The starting design was a 76-residue helical minibinder, modelled against a polyketide cyclase/dehydrase/lipid transport protein from Dactylosporangium.

Target sequence: MWGTRPEETALAFGGDAVVPGRAAYYRAVDVHAPAPVAFRRLCQLRVAPYSYDWIDNRGRRSPRALTPGVEDLATGQRWMTIFTLIAFVPGEQLTFRITRRDGRALFGDIVVTYVLRELGPRHCRLVAKLHLPEPRGLLEAATRPLLCAGDLVMMRRQLLNLAALAREDDQGQV

Starting binder: SERSERIRSIVRDARVDMSSIDPDDDDAFDALLERLFFELSRNFGPLSPAEAFALAVAILMAPSEDAAEAALRLFV

Folding the sequences together gives this model.
């Protein structure tokens, strides 16, 4: 389930400037939609995680309808519950850092960068780089990799869900 | 002990179920993951949703049954 092409690891990720030299994991999916449509769906992460709904809200779902205003990007915004948007390139890239105390206690200082690459008029690659925190002790060294592995599985599902919604948007817009 | 037997049983049953699905079948994987998540939450509290999920992933994807049991014991 890695899905990342070798050339995609050489992209410029905003998190590299924020937390240079960290180990990282990558996830990527194809998005069969125009880049603006795909980016609009990526911005839905502002209102919901779009991963496994049964984890976050028992019985609630991430919205399938577009939410007005999510493309109005500003650093300092809270996204995906525990992350803060710390950098962005409109239409191309979003960079997040864990800032809520409970999230940092569980996962450490995670930074994640999403990059949208246009490959054709209705084809994009959505590439995510998870910049791993440095462990701060023996217990964290043992438990942190497990929590990060869970997050990577959640991220794969998230990217697949966003890609599916973007494709549905494009198919409905023909 | 009773707790140790419960840990071993949950891990073993989950890994048997995992061995019976196509690992590239995302729907089958997700269904198993969801069932295990709720089973862990019922049997080992309190676990945060993030902890229960990470443990479920670790149990299904660990290189061995012993590694999966060790992961569960770290949190419970």

Binder helix 2 laid Leu33, Glu34, Phe37 and Phe38 against target Trp54, while its Asp30 hydrogen-bonded to target Tyr52 and formed a salt bridge with target Arg157. On helix 3, Phe53 lay between the target's Tyr52–Ile55 segment and the helix bearing Gly150, Val153 and Met154. Binder helix 4 rested on target Thr143, Leu146 and Leu147.

All structures and outcomes here were computed rather than measured, so every statement about binding is a prediction. Each variant was compared with the parent sequence, the best design up to that point.

## Variant 1

As far as binding the target goes, p.Glu34Asn/p.Phe53Glu/p.Ala54Leu was predicted to be detrimental. The variant could not be placed reliably on the target. Exchanging the ring of Phe53 for a charge in largely nonpolar surroundings was a plausible cause, though the mutations were not separated.

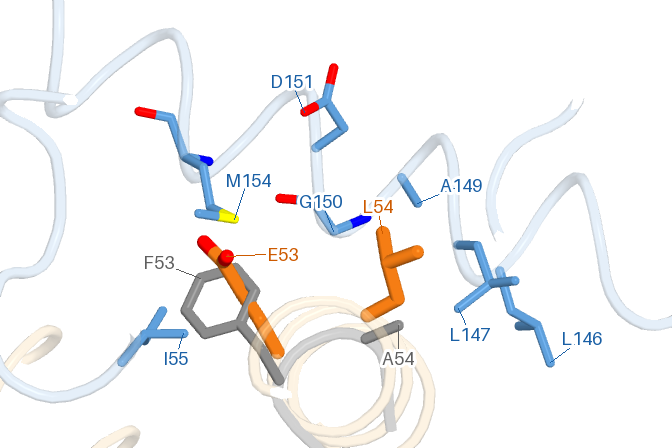
Mutations p.Phe53Glu/p.Ala54Leu laid onto the parent's pose near target Ile55, Leu147 and Met154, with old side chains gray, new ones orange and target residues blue. Throughout, dashed lines are the polar contacts of just the one model drawn; a bond that most other predictions lack is treated as absent in the text.

## Variant 2

The predicted binding outlook for p.Leu55Val was positive, and it was carried forward. Neither leucine nor valine made steady contact with the target from this helix 3 position, so the contacts did not explain the gain.

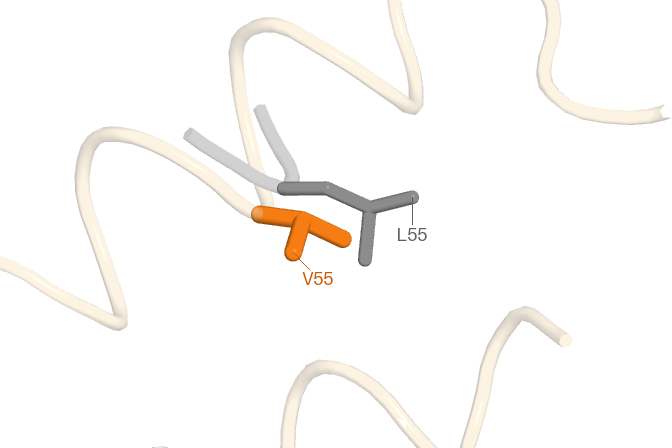
Mutation p.Leu55Val, with no target residue close enough to be drawn.

## Variant 3

Against the target, p.Ser41Lys/p.Ala54Asn/p.Val57Ala was modelled as favorable and became the parent sequence. Lys41 made no steady contact, Asn54 only grazed the target, and Ala57 kept target Val153 while giving up Gly150. Elsewhere, binder Asp26, Phe29 and Met61 gained packing as Phe38, Ala50 and Phe75 lost some. A smaller residue 57 may have let the helices settle differently.

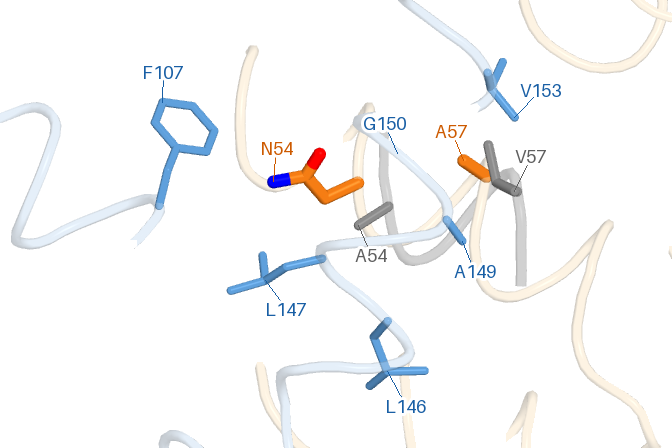
Mutations p.Val57Ala/p.Ala54Asn near target Leu147, Gly150 and Val153.

## Variant 4

The verdict on p.Leu33Met/p.Pro49His/p.Ala71Met was a predicted loss. His49 packed against target Ile55, and Met71 against target Leu146 and Leu147. However, Met33 left the target's Tyr52 and Trp54 for Val153, and losing those aromatic partners may have outweighed the additions.

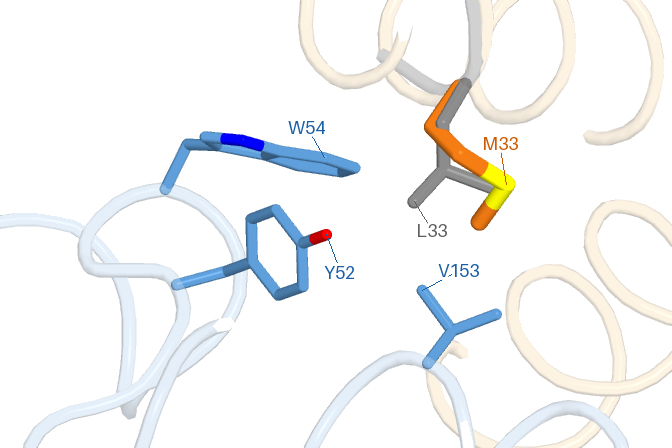
Mutation p.Leu33Met with target Tyr52, Trp54 and Val153.

## Variant 5

For binding, p.Glu5Arg/p.Pro49Asp/p.Met61Leu was computed to be neutral and was not kept. Residue 5 stayed off the interface, and Asp49 brushed target Ile55 as proline had. Leu61 made only glancing contacts where methionine had packed on target Trp2 and Ala149, suggesting that this packing mattered little.

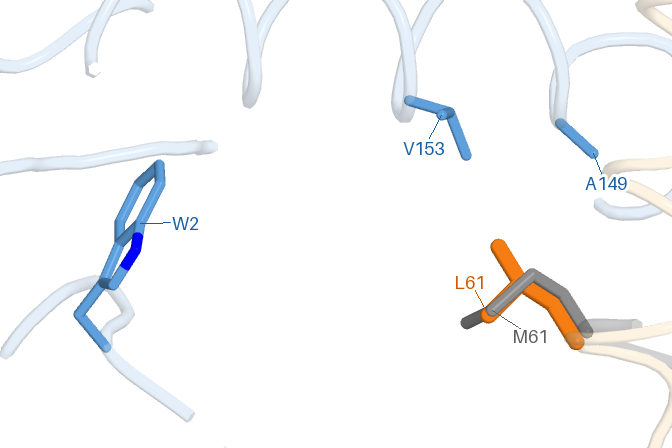
Mutation p.Met61Leu with target Trp2, Ala149 and Val153.

## Variant 6

The modelled outlook for p.Ala50Phe was neutral, leaving the parent sequence unchanged. Alanine had scarcely reached target Leu106, whereas the ring packed against target Leu106, Phe107 and Met154. The chemistry suited this nonpolar patch, but added contact alone brought no clear benefit.

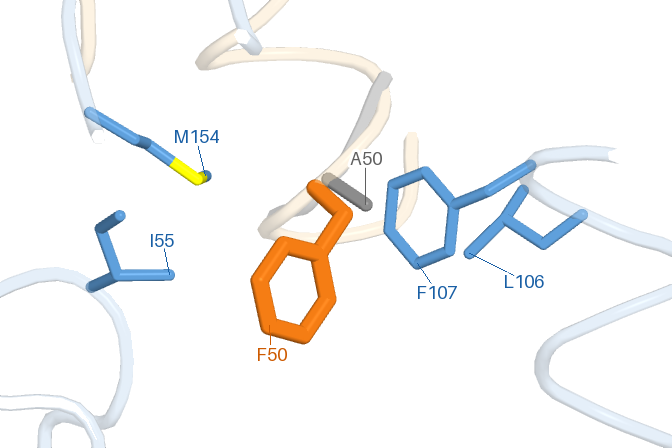
Mutation p.Ala50Phe with target Leu106, Phe107 and Met154.

## Variant 7

Toward the target, p.Asp24Asn/p.Ala57Gly/p.Leu74Gln was predicted to be strongly unfavorable. Residues 24 and 74 made only light contacts before and after, while Gly57 lost alanine's packing on target Val153. Glycine also tends to destabilize helices, and glutamine replaced a hydrophobic side chain on helix 4; either could have contributed.

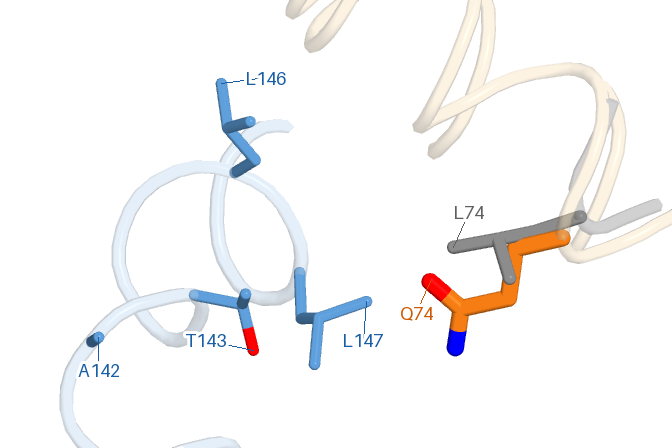
Mutation p.Leu74Gln near target Ala142, Thr143, Leu146 and Leu147.

## Variant 8

For p.Glu34Arg/p.Ala50Phe/p.Phe75Leu, the computed verdict was a gain, and all were carried forward. Arg34 packed on target Trp54 as glutamate had. Phe50 now reached target Ile55 and Asp56 as well as Leu106, Phe107 and Met154. Leu75, unlike phenylalanine, packed on target Leu146, joined by binder Leu74. Since Phe50 alone had been neutral, the gain probably depended on one or both companions.

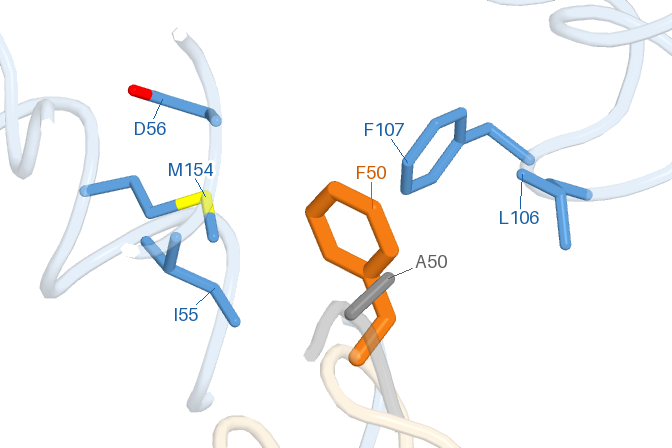
Mutation p.Ala50Phe with target Ile55, Asp56, Leu106, Phe107 and Met154.

## Variant 9

As far as binding goes, p.Ala57Asn was predicted to be severely detrimental. Alanine had packed on target Ala149 and Val153, which asparagine merely skimmed. Binder Phe53 also lost target Tyr52, and binder Asn54 lost target Leu146 and Gly150. This single mutation suggested that the close, nonpolar fit between the helices had little tolerance for a larger, polar group.

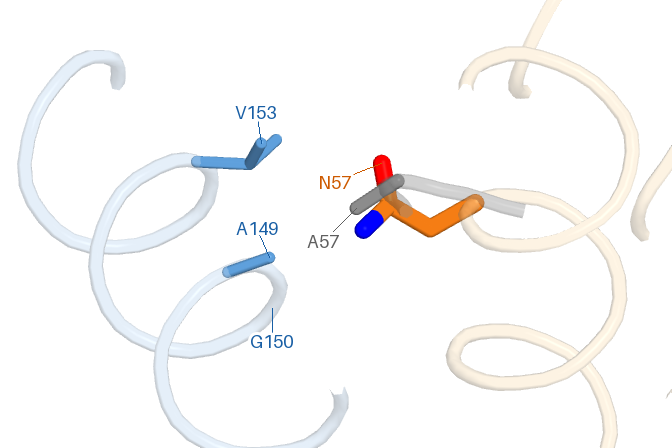
Mutation p.Ala57Asn facing target Ala149, Gly150 and Val153.

## Variant 10

The predicted outlook for p.Pro49Val/p.Asn54Thr/p.Ala58Ile was strongly negative. Val49 packed on target Ile55, and Thr54 exchanged target Leu146 for Leu147. Ile58 took up target Leu146, while binder Leu74 and Leu75 both lost it. The bulkier isoleucine may have displaced helix 4, and several new β-branched residues may have strained helix 3.

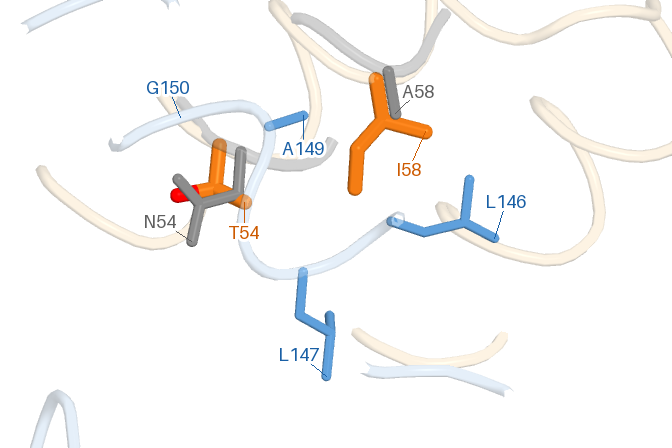
Mutations p.Asn54Thr/p.Ala58Ile near target Leu146, Leu147 and Gly150.

## Variant 11

Against the target, p.Leu33Trp/p.Phe53Val/p.Met61Leu was modelled as unfavorable. Val53 kept target Ile55 and Met154 but lost Tyr52, Gly150 and Val153, and Leu61 also lost target Val153. Trp33 spread over much of the surface Phe53 had covered, yet a ring supplied from helix 2 apparently did not compensate.

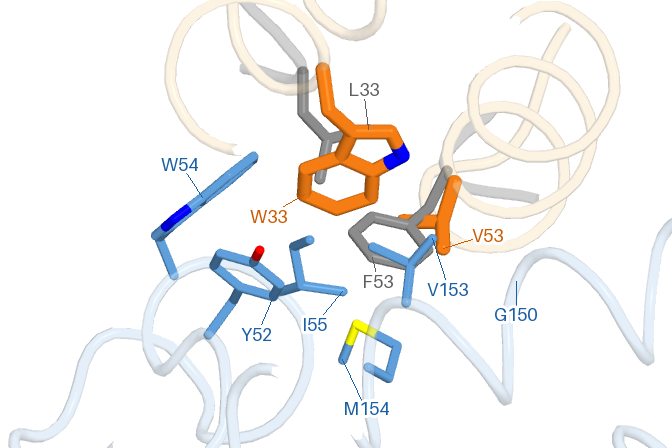
Mutations p.Phe53Val/p.Leu33Trp with target Tyr52, Trp54, Ile55, Val153 and Met154.

## Variant 12

The verdict on p.Pro23Ser/p.Asp24Asn/p.Phe37Gly was a large predicted loss, with no dependable binding arrangement. Loop residues 23 and 24 had made little or no contact, whereas Phe37 had packed on target Trp54 and Ile55. Removing that ring and putting flexible glycine in helix 2 was the likeliest cause.

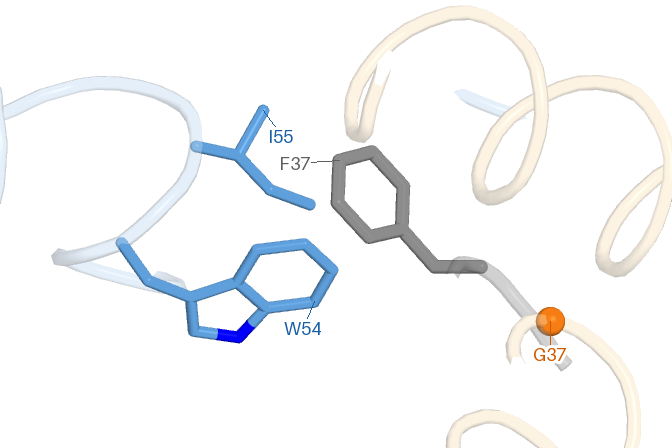
Mutation p.Phe37Gly beside target Trp54 and Ile55.

## Variant 13

For binding, p.Phe38Pro/p.Val55Asn/p.Leu74Glu was computed to be highly detrimental. None of the new residues held steady contact, and the packing of binder residues 54, 74 and 75 on target Leu146 disappeared. New hydrogen bonds from binder Asn54 to the backbone of target Leu147 and Gly150 did not rescue it. Glutamate was a poor partner for leucine, and proline may have distorted helix 2.

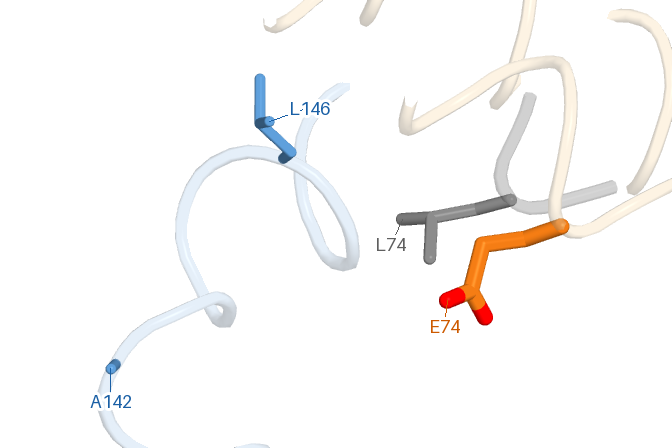
Mutation p.Leu74Glu near target Ala142 and Leu146.

## Variant 14

The modelled outlook for p.Phe38Trp/p.Pro49His/p.Phe53Glu was negative. Trp38 still only brushed target Trp54, and His49 packed on target Ile55. Glu53 retained target Ile55, Gly150 and Met154 but lost Tyr52 and Val153, so a partly buried charge with less coverage probably contributed.

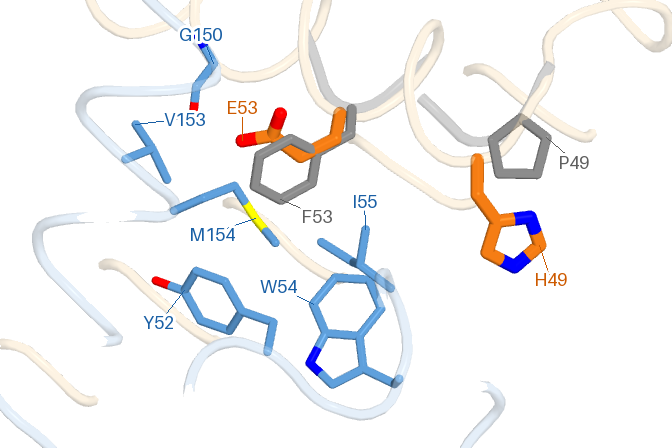
Mutations p.Phe53Glu/p.Pro49His with target Tyr52, Ile55, Val153 and Met154.

## Variant 15

Toward the target, p.Asp24Tyr/p.Phe53Gln/p.Leu74Ile was predicted to be strongly unfavorable, and the model found no convincing placement. Asp24 had lacked steady contact, and isoleucine preserved the nonpolar character of Leu74, which had packed on target Leu146. Suspicion therefore fell mainly on polar glutamine replacing the central Phe53.

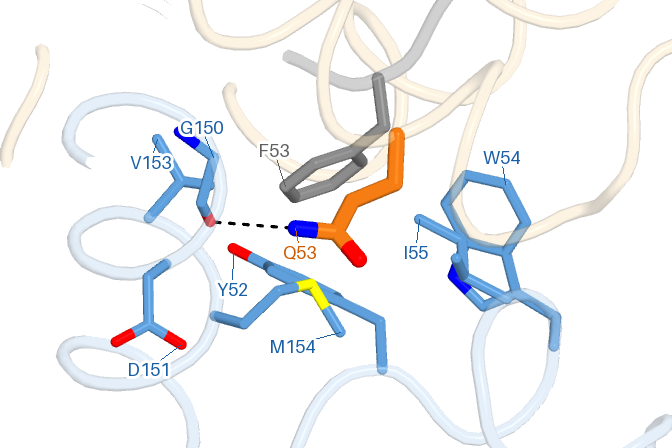
Mutation p.Phe53Gln near target Tyr52, Ile55, Gly150 and Met154.

## Variant 16

For p.Ile10Val/p.Asp22Ala/p.Pro49Asp, the verdict was a predicted gain, giving a new parent sequence. Residues 10 and 22 stayed off the interface. Asp49 packed on target Ile55, which proline had only grazed, and binder Phe53 regained target Trp54. Aspartate often stabilizes the start of a helix, but it had also appeared in neutral variant 5, so credit remained uncertain.

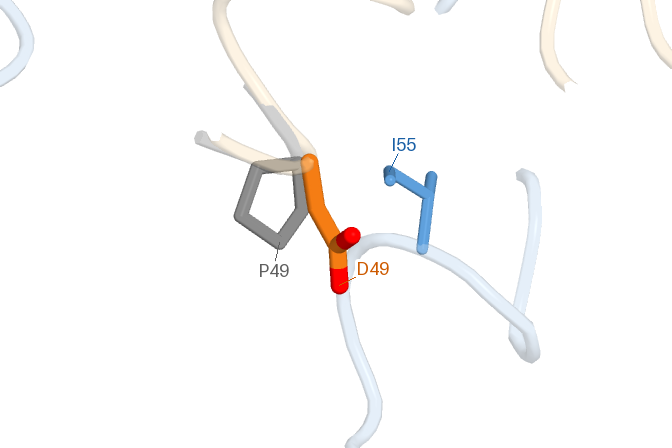
Mutation p.Pro49Asp beside target Ile55.

## Variant 17

As far as binding goes, p.Leu33Ala/p.Arg34Lys/p.Phe37Ser was predicted to be severely detrimental. Lys34 preserved packing on target Trp54, but Ala33 lost target Tyr52, and Ser37 lost target Ile55 and hardly reached Trp54. A new salt bridge from binder Asp27 to target Arg157 apparently could not replace that hydrophobic cover.

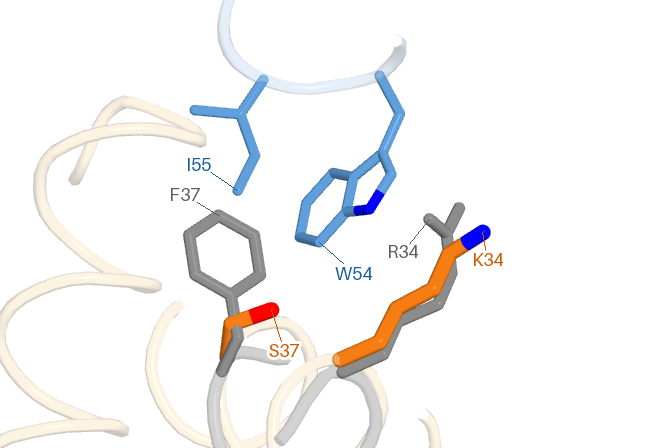
Mutations p.Phe37Ser/p.Arg34Lys beside target Trp54 and Ile55.

## The resulting design

The best design was variant 16, which accumulated the mutations of variants 2, 3, 8 and 16. Its predicted binding was far better than the start's, with a confidently modelled interface.

Final binder: SERSERIRSVVRDARVDMSSIAPDDDDAFDALLRRLFFELKRNFGPLSDFEAFNVAAAILMAPSEDAAEAALRLLV

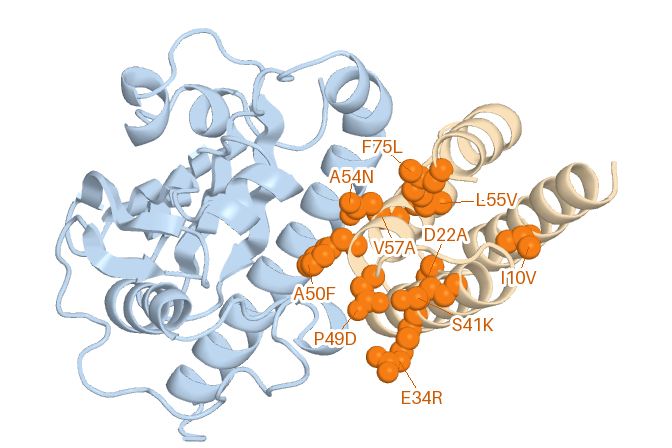
The final complex, with the target pale blue, the binder pale orange and side chains differing from the start as orange spheres.

The predictions favored a hydrophobic center, with binder Phe53 spanning the target's Tyr52–Ile55 segment, Gly150 and Met154, Phe37 covering target Trp54 and Ile55, and Leu33 against target Tyr52. Every variant replacing one of these fared worse, although always alongside other mutations. Position 57 did best with small, nonpolar alanine facing target Ala149 and Val153.

Around that center, the best design placed Asn54, Val55, Leu74 and Leu75 on target Leu146, Arg34 on target Trp54, and Phe50 on target Phe107 and Met154, though that ring helped only in combination, if at all. Binder Asp26 and Asp30 paired with target Arg156 and Arg157, respectively, but neither was varied.

The predictions argued most directly against asparagine at binder position 57. They also disfavored combinations with small or polar residues at 37 and 53, polar residues at 74, added bulk at 58, or glycine or proline within the contacting helices.